Veg protein and a nanobody: which replacements suit the site?

A lone aspartate, held in a helix, is the only acidic residue in the patch of the Veg protein from Bacillota considered here. Around it lie strands and loops that offer lysines and arginines, a few small polar residues, and several greasy ones. The binder is a nanobody, a single antibody domain that reaches its target mostly through three variable loops, the CDRs. Every structure here is computed, and every verdict on binding is a forecast drawn from a modelled interface, not a laboratory measurement.

Target sequence: MGEREELIRIRSALEKSVGQKVRLTAKKGRKKAVVRHGVIEETFPSIFTVKLDNTIEQLPSSSRRVSYSYTDILTKVIEIAKC
Starting nanobody sequence: QVQLQESGGGLVQAGGSLRLSCAASERTSSITAMGWFRQAPGREREFLAQIDRSDGTTYYAESVKDRTTISRDNAKNTVYLEMNNLNADDTGIYFCAAVVRVRGLPGLVIMYWGQGTQVTVSS

Structure prediction before any mutation:
Amino acid sequence: MGEREELIRIRSALEKSVGQKVRLTAKKGRKKAVVRHGVIEETFPSIFTVKLDNTIEQLPSSSRRVSYSYTDILTKVIEIAKC
Amino acid sequence: QVQLQESGGGLVQAGGSLRLSCAASERTSSITAMGWFRQAPGREREFLAQIDRSDGTTYYAESVKDRTTISRDNAKNTVYLEMNNLNADDTGIYFCAAVVRVRGLPGLVIMYWGQGTQVTVSS
């Protein structure tokens, strides 16, 4: 079935998960993965925000709030799990 | 860093239309989506419409979808918002937003906001 319907399901699940502690796994090329933990804070139509447990050194020093796209979950660039 | 320039706001009579544009000053392929929000006085910022860069898929807020169109000109890195049949409740500041991938950090995006353009609907 259509990817649009699956995106709607992903967004709906994330909207219901505000405040949920999650683990986000991002693929970086073949065989590399980056794992981050945080709490889902806010949802928007194409992205959601997460307050990470730890800062990301490549971002401005105050940046524990980051965003992820629902499309990247659909295409499995990002895997998200409750923890 | 992406800078967004909205234009086309101003005074509009009830029953009329607005036609807004938003140009992204950065020419990188890192922009994955662009969209429009608005903020009426005393209310929270409200999503209106979004268009994805990769395939042109559009999303609309249910409350405005019957009278709203978002479109794009990828060559100019510009998106447009048309909304018809305006009424006083459409008065507010209209913001462009862009979703941009962060270099070197797979899966991370940042939402950038324009300064906003005022739309005032008079009867």

Numbering simply runs along each chain as shown. The aspartate is the target's D72, and in the starting model the binder's R101 forms a salt bridge with it. R101 belongs to CDR3, the loop that supplies most of the interface. There, V99 and M111 pack against the target's I47, L105 lies on Q58 and L59, P106 on K28, and L108 on V66 and Y68. V109 touches I47, S67 and Y68, and its backbone also hydrogen-bonds to the backbone of S67. From CDR2, Q50 hydrogen-bonds to S46. Two framework residues, F37 and F47, rest on F44 and P45.

Each trial changes one binder residue in the template, the best design so far. A replacement joins the template only if its predicted binding is stronger.

Trial 1: What does M111T do, late in CDR3?
Prediction: M111T is predicted to be harmful, and the template stays as it is. M111 packs on the target's I47, whereas T111 is not placed with any confidence. A likely reason is that threonine is smaller and more polar, so it offers less to a greasy isoleucine.

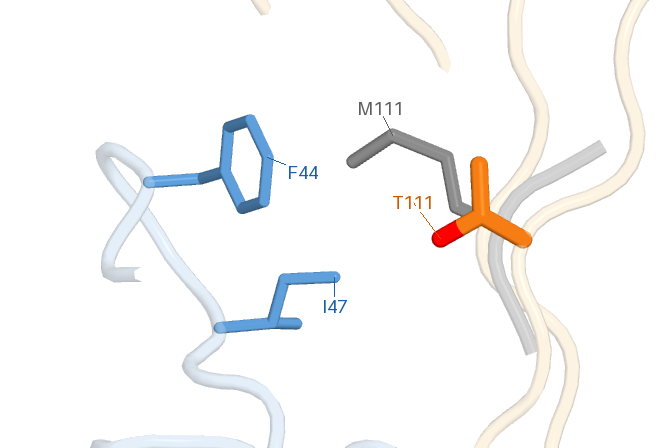
Close-up of M111T, with the old side chain in gray, the new one in orange and the target's F44 and I47 in blue. Only one of the repeated predictions is pictured each time, with dashes for its possible hydrogen bonds; the discussion ignores those that don't recur across predictions.

Trial 2: In CDR2, how does Y59R compare with the template?
Prediction: Y59R underperforms in silico and is not kept. Y59 has no steady contact with the target to lose, and R59 gains no reliable one. The contacts therefore don't explain the result, though the target's own arginines nearby, such as R4, may make an added positive charge unwelcome.

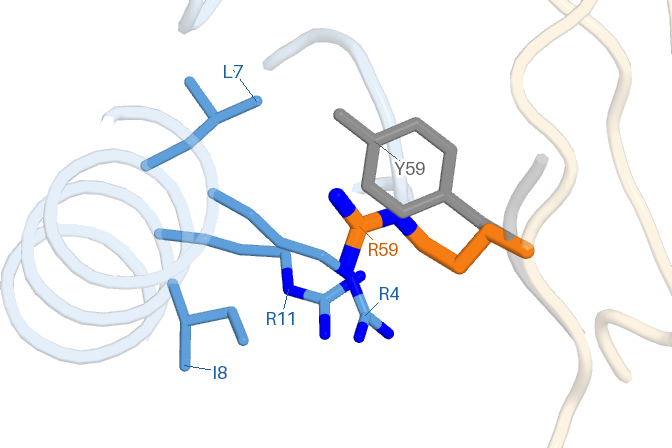
Close-up of Y59R, with the target's R4, L7, I8 and R11 drawn.

Trial 3: P106 sits in the middle of CDR3. What follows from P106L?
Prediction: P106L is predicted to be neutral, so the template keeps its proline. P106 packs on K28 alone, while L106 spreads over A26, K27, K28 and V77. The wider contact brings no predicted gain, a reminder that more neighbours need not mean stronger binding.

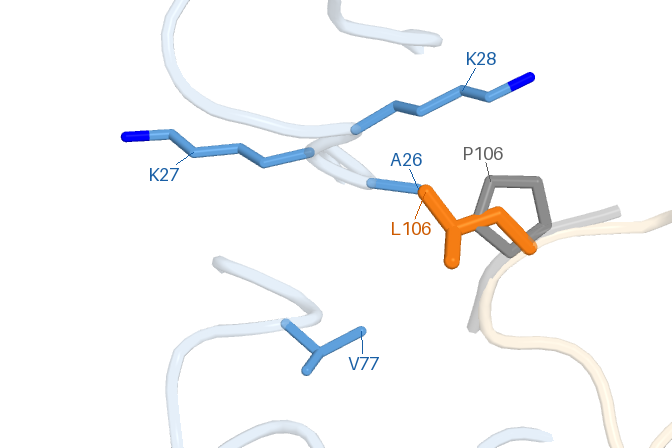
Close-up of P106L, with the target's A26, K27, K28 and V77 drawn.

Trial 4: What happens with L105I, one position earlier in CDR3?
Prediction: L105I is predicted to be harmless, and the template is unchanged. L105 packs on Q58 and L59; I105 keeps Q58 but loses L59. The two side chains are equally large and equally greasy, which probably explains why so little changes.

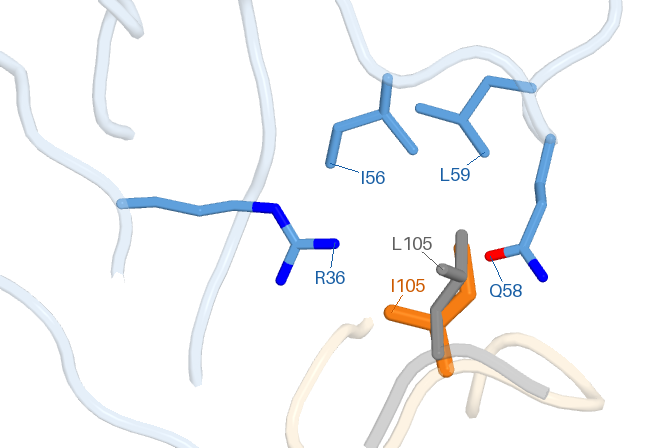
Close-up of L105I, with the target's R36, I56, Q58 and L59 drawn.

Trial 5: Back at position 106 in CDR3, how does P106Y fare?
Prediction: With P106Y, predicted binding is weaker, and the proline remains. The packing of P106 on K28 gives way to a tyrosine that the model cannot place reliably. Since leucine is tolerated here, greasiness is not the obstacle; the bulk of an aromatic ring may be.

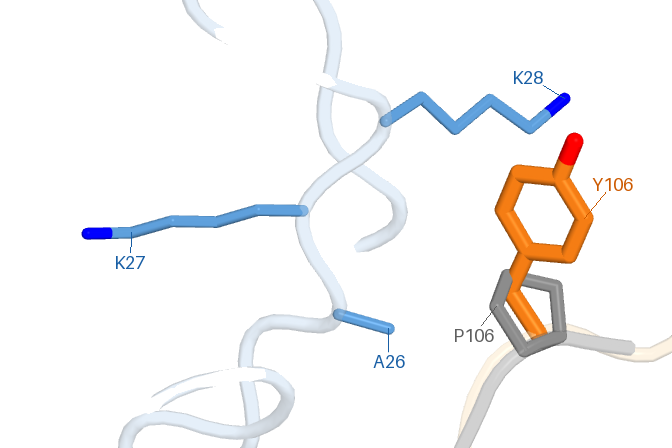
Close-up of P106Y, with the target's A26, K27 and K28 drawn.

Trial 6: What does V109P do, near the end of CDR3?
Prediction: V109P is predicted to be strongly deleterious, and the template keeps V109. That valine touches I47, S67 and Y68 and pairs with S67 backbone to backbone; P109 has no dependable placement, and none of these contacts is retained. Proline's ring limits the hydrogen bonding its backbone can do, which is a plausible cause.

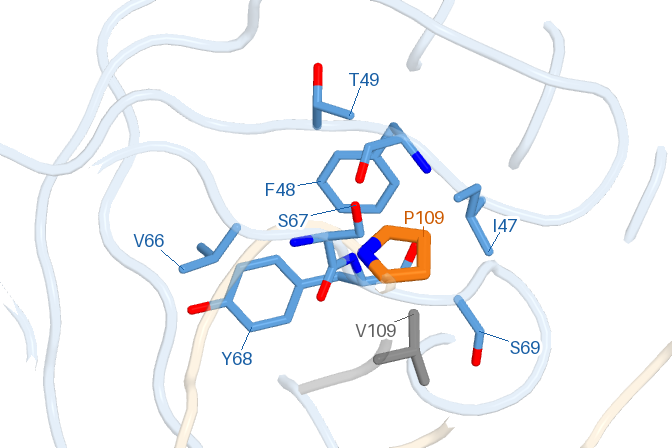
Close-up of V109P, laid onto the earlier design's pose, with the target's I47, F48, T49, V66, S67, Y68 and S69 drawn.

Trial 7: Q50 lies in CDR2. What is the effect of Q50L?
Prediction: Q50L underperforms by a wide margin in silico, so Q50 stays. The glutamine hydrogen-bonds to the target's S46, and L50 is left without a trustworthy position. Leucine is similar in size but its side chain cannot hydrogen-bond, so the lost polar partner for S46 is the likely problem.

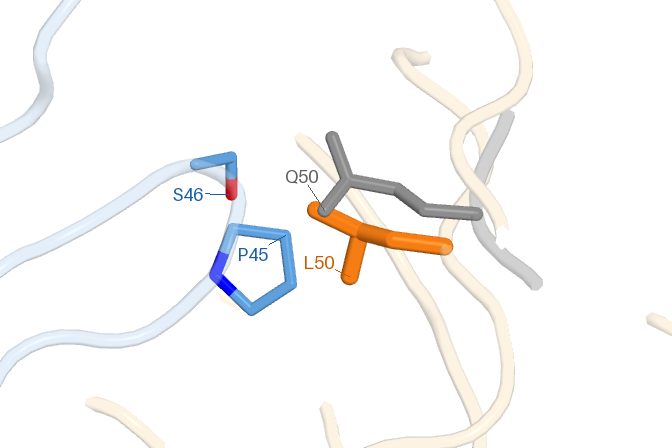
Close-up of Q50L, with the target's P45 and S46 drawn.

Trial 8: And Q50E, at the same CDR2 position?
Prediction: Q50E is predicted to be neutral, and the template is not altered. E50 makes the same hydrogen bond to S46 that Q50 does. Glutamate brings a negative charge but is still a polar side chain able to hydrogen-bond, which probably matters more here.

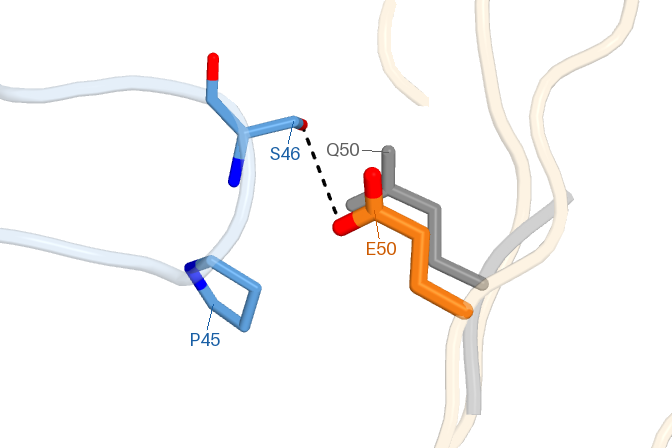
Close-up of Q50E, with the target's P45 and S46 drawn.

Trial 9: At position 106 in CDR3, what does P106D bring?
Prediction: P106D is predicted to be very harmful, and P106 stays in place. The proline's packing on K28 is lost, and D106 has no confident location. An acid near lysines might be expected to help, so the contacts leave this result unexplained.

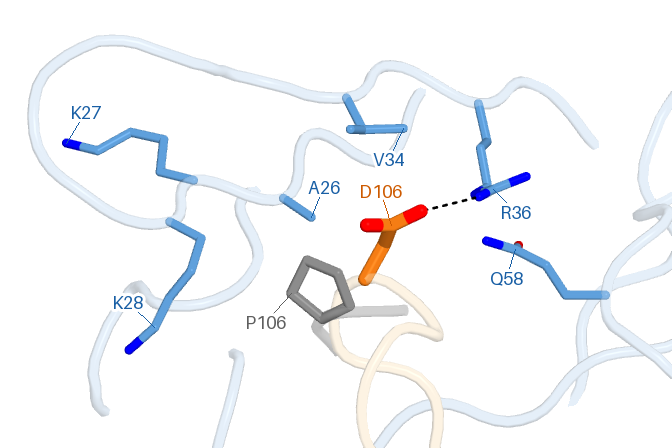
Close-up of P106D, with the target's A26, K27, K28, V34, R36 and Q58 drawn.

Trial 10: G107 is a CDR3 glycine. What becomes of G107Y?
Prediction: Predicted binding is weaker with G107Y, and the glycine is retained. G107 only grazes the target, at S67, Y68, S69, D72, V77 and I78, and Y107 cannot be positioned with confidence. Having so many neighbours suggests a tight spot, where a large ring may not fit.

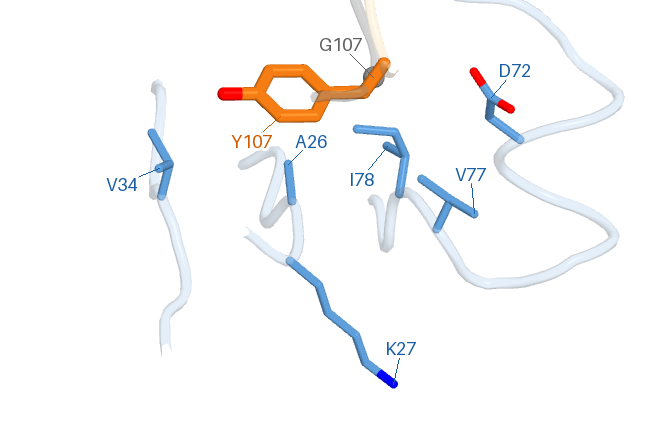
Close-up of G107Y, with the target's A26, K27, V34, D72, V77 and I78 drawn.

Trial 11: How does L105F, also in CDR3, measure up?
Prediction: L105F performs on a par with the template in silico, and L105 stays. F105 keeps the packing on Q58 and L59 and adds I56. The site seems to accept a larger greasy side chain here, but the extra contact earns no predicted advantage.

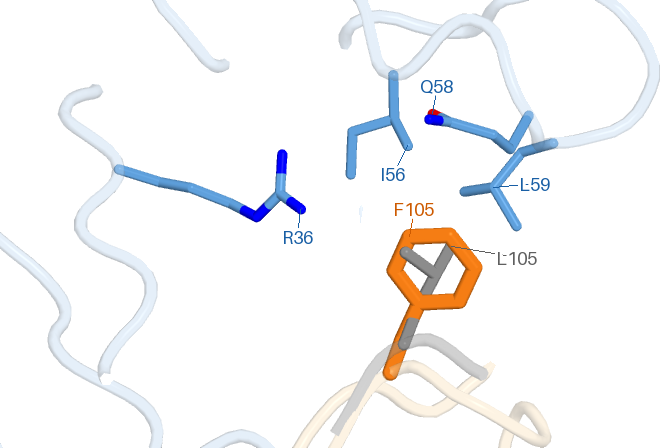
Close-up of L105F, with the target's R36, I56, Q58 and L59 drawn.

Trial 12: What difference does T57S make in CDR2?
Prediction: T57S is predicted to be harmless, and the template does not change. T57 has no steady contact with the target, and S57 merely brushes R4. Serine is threonine without one methyl group, so a small effect is unsurprising at the edge of the interface.

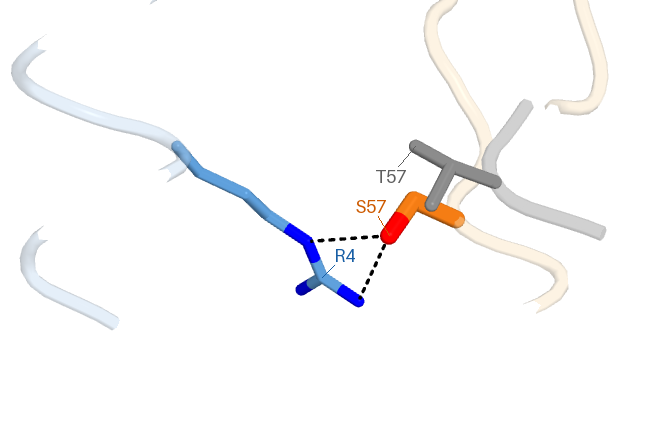
Close-up of T57S, with the target's R4 drawn.

Trial 13: At position 59 in CDR2, what does Y59F do?
Prediction: Y59F is predicted to be neutral, so the tyrosine remains. Where Y59 has no steady partner, F59 packs on the target's R4 and L7. The ring is kept and only a hydroxyl is lost, which may be why predicted binding holds level, although the new contacts add nothing visible.

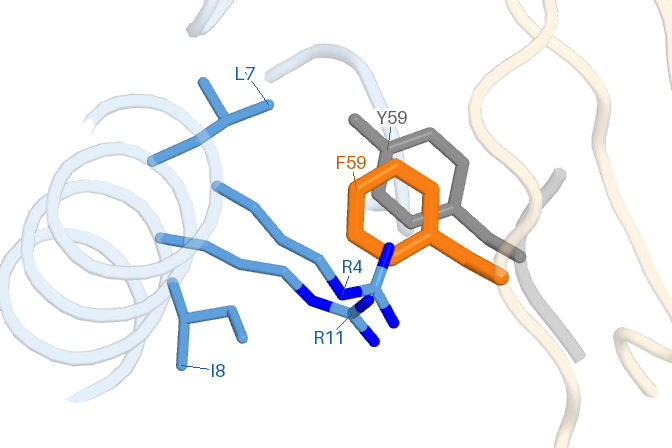
Close-up of Y59F, with the target's R4, L7, I8 and R11 drawn.

Trial 14: R101 sits in CDR3. What is the result of R101E?
Prediction: R101E is predicted to be severely deleterious, and the template keeps its arginine. R101 has a salt bridge with D72; E101 loses it and has no dependable placement. Reversing the charge sets acid against acid, so repulsion is the natural inference.

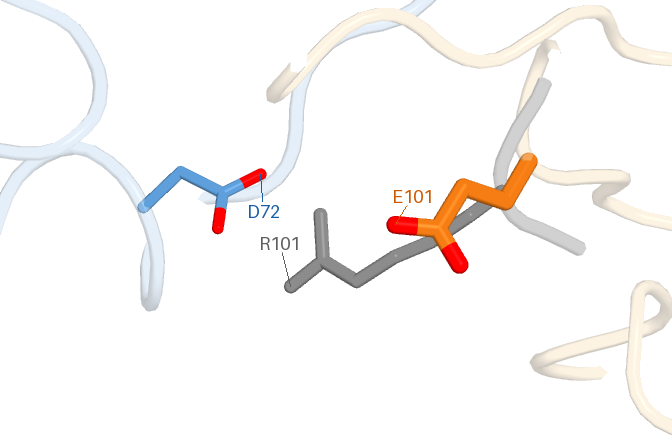
Close-up of R101E, with the target's D72 drawn.

Trial 15: What does I110L change in CDR3?
Prediction: I110L is predicted to be beneficial, and L110 joins the template. I110 has no steady contact with the target, while L110 lightly touches L59 and R65. Elsewhere, the binder's W113 now packs on F44. Leucine has the same size as isoleucine but a different branching, which may suit this spot, though such modest contacts explain the gain only in part.

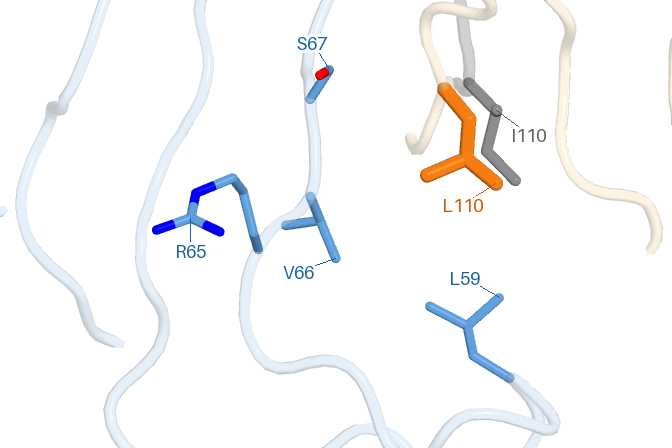
Close-up of I110L, with the target's L59, R65, V66 and S67 drawn.

Trial 16: With L110 in the template, what does V109G do in CDR3?
Prediction: V109G outperforms the template by a large margin in silico, and G109 is carried forward beside L110. The valine's packing on I47 and Y68 disappears, yet G109 still pairs with S67 through its backbone. Q50 and Y59 now pack on P45, and L108 on R36, while L105 loses L59, M111 loses I47 and W113 loses F44. Perhaps the smaller residue lets the loop settle better while keeping the backbone bond that proline lost.

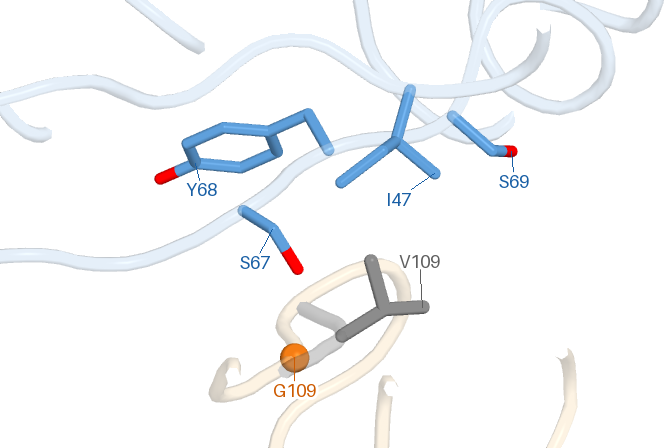
Close-up of V109G, with the target's I47, S67, Y68 and S69 drawn.

Trial 17: Against the template with G109 and L110, how does V99P in CDR3 compare?
Prediction: V99P is predicted to be neutral and is not adopted. P99 packs on I47 just as V99 does, and M111 regains its own contact with I47. Both residues are compact and greasy, which fits the unchanged prediction.

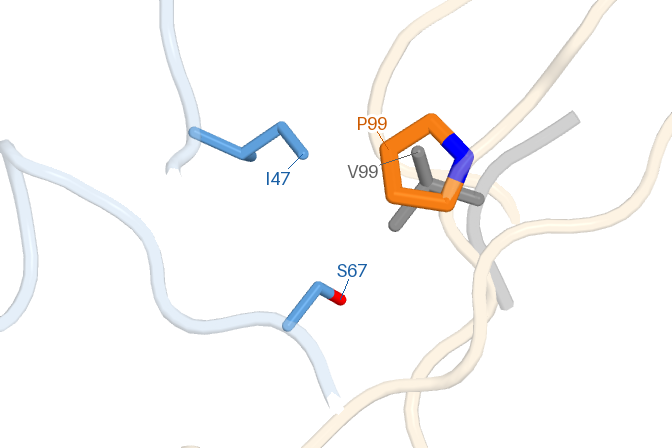
Close-up of V99P, with the target's I47 and S67 drawn.

The best design overall is therefore the starting nanobody with I110L and V109G, and its predicted binding is far stronger than the start's.

Final nanobody sequence: QVQLQESGGGLVQAGGSLRLSCAASERTSSITAMGWFRQAPGREREFLAQIDRSDGTTYYAESVKDRTTISRDNAKNTVYLEMNNLNADDTGIYFCAAVVRVRGLPGLGLMYWGQGTQVTVSS

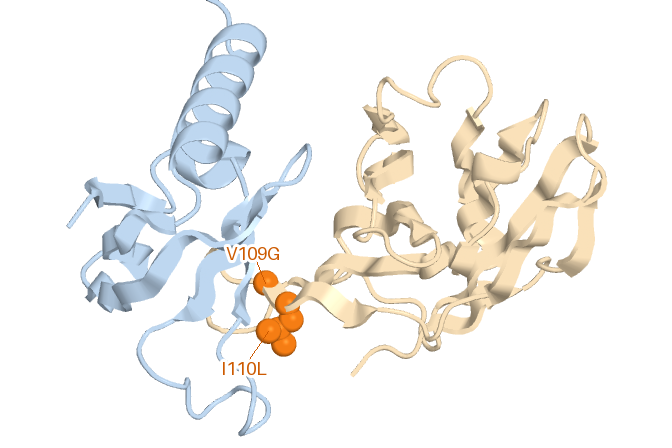
The whole final complex, with the target in pale blue, the binder in pale orange and the side chains that differ from the start as orange spheres.

What, then, does this target want from a binder? The predictions favor a CDR3 whose backbone bonds to S67, with glycine at 109; valine is a weaker choice and proline one to avoid. They favor leucine over isoleucine at 110, where it packs on L59 in the final model. Position 50 needs a side chain that can hydrogen-bond to S46, so glutamine or glutamate serves and leucine does not.

Greasy side chains suit several places. Leucine, isoleucine and phenylalanine all do at 105, beside Q58, and valine or proline does at 99, against I47. At 111 methionine is preferred to threonine; it rests on F44 in the final model. Position 106 accepts proline or leucine, but tyrosine and especially aspartate are best avoided. Position 107 should stay a glycine rather than become a tyrosine. At 59 an aromatic ring is safer than arginine, and in the final model Y59 packs on P45.

Near D72, an acid at 101 is to be avoided. The value of R101 itself is less certain, because its salt bridge is not among the confident contacts of the final model. F37 and F47 still cover F44 and P45, but neither was varied, so their importance is untested. Most replacements were also judged before L110 and G109 arrived, and might rank differently beside them.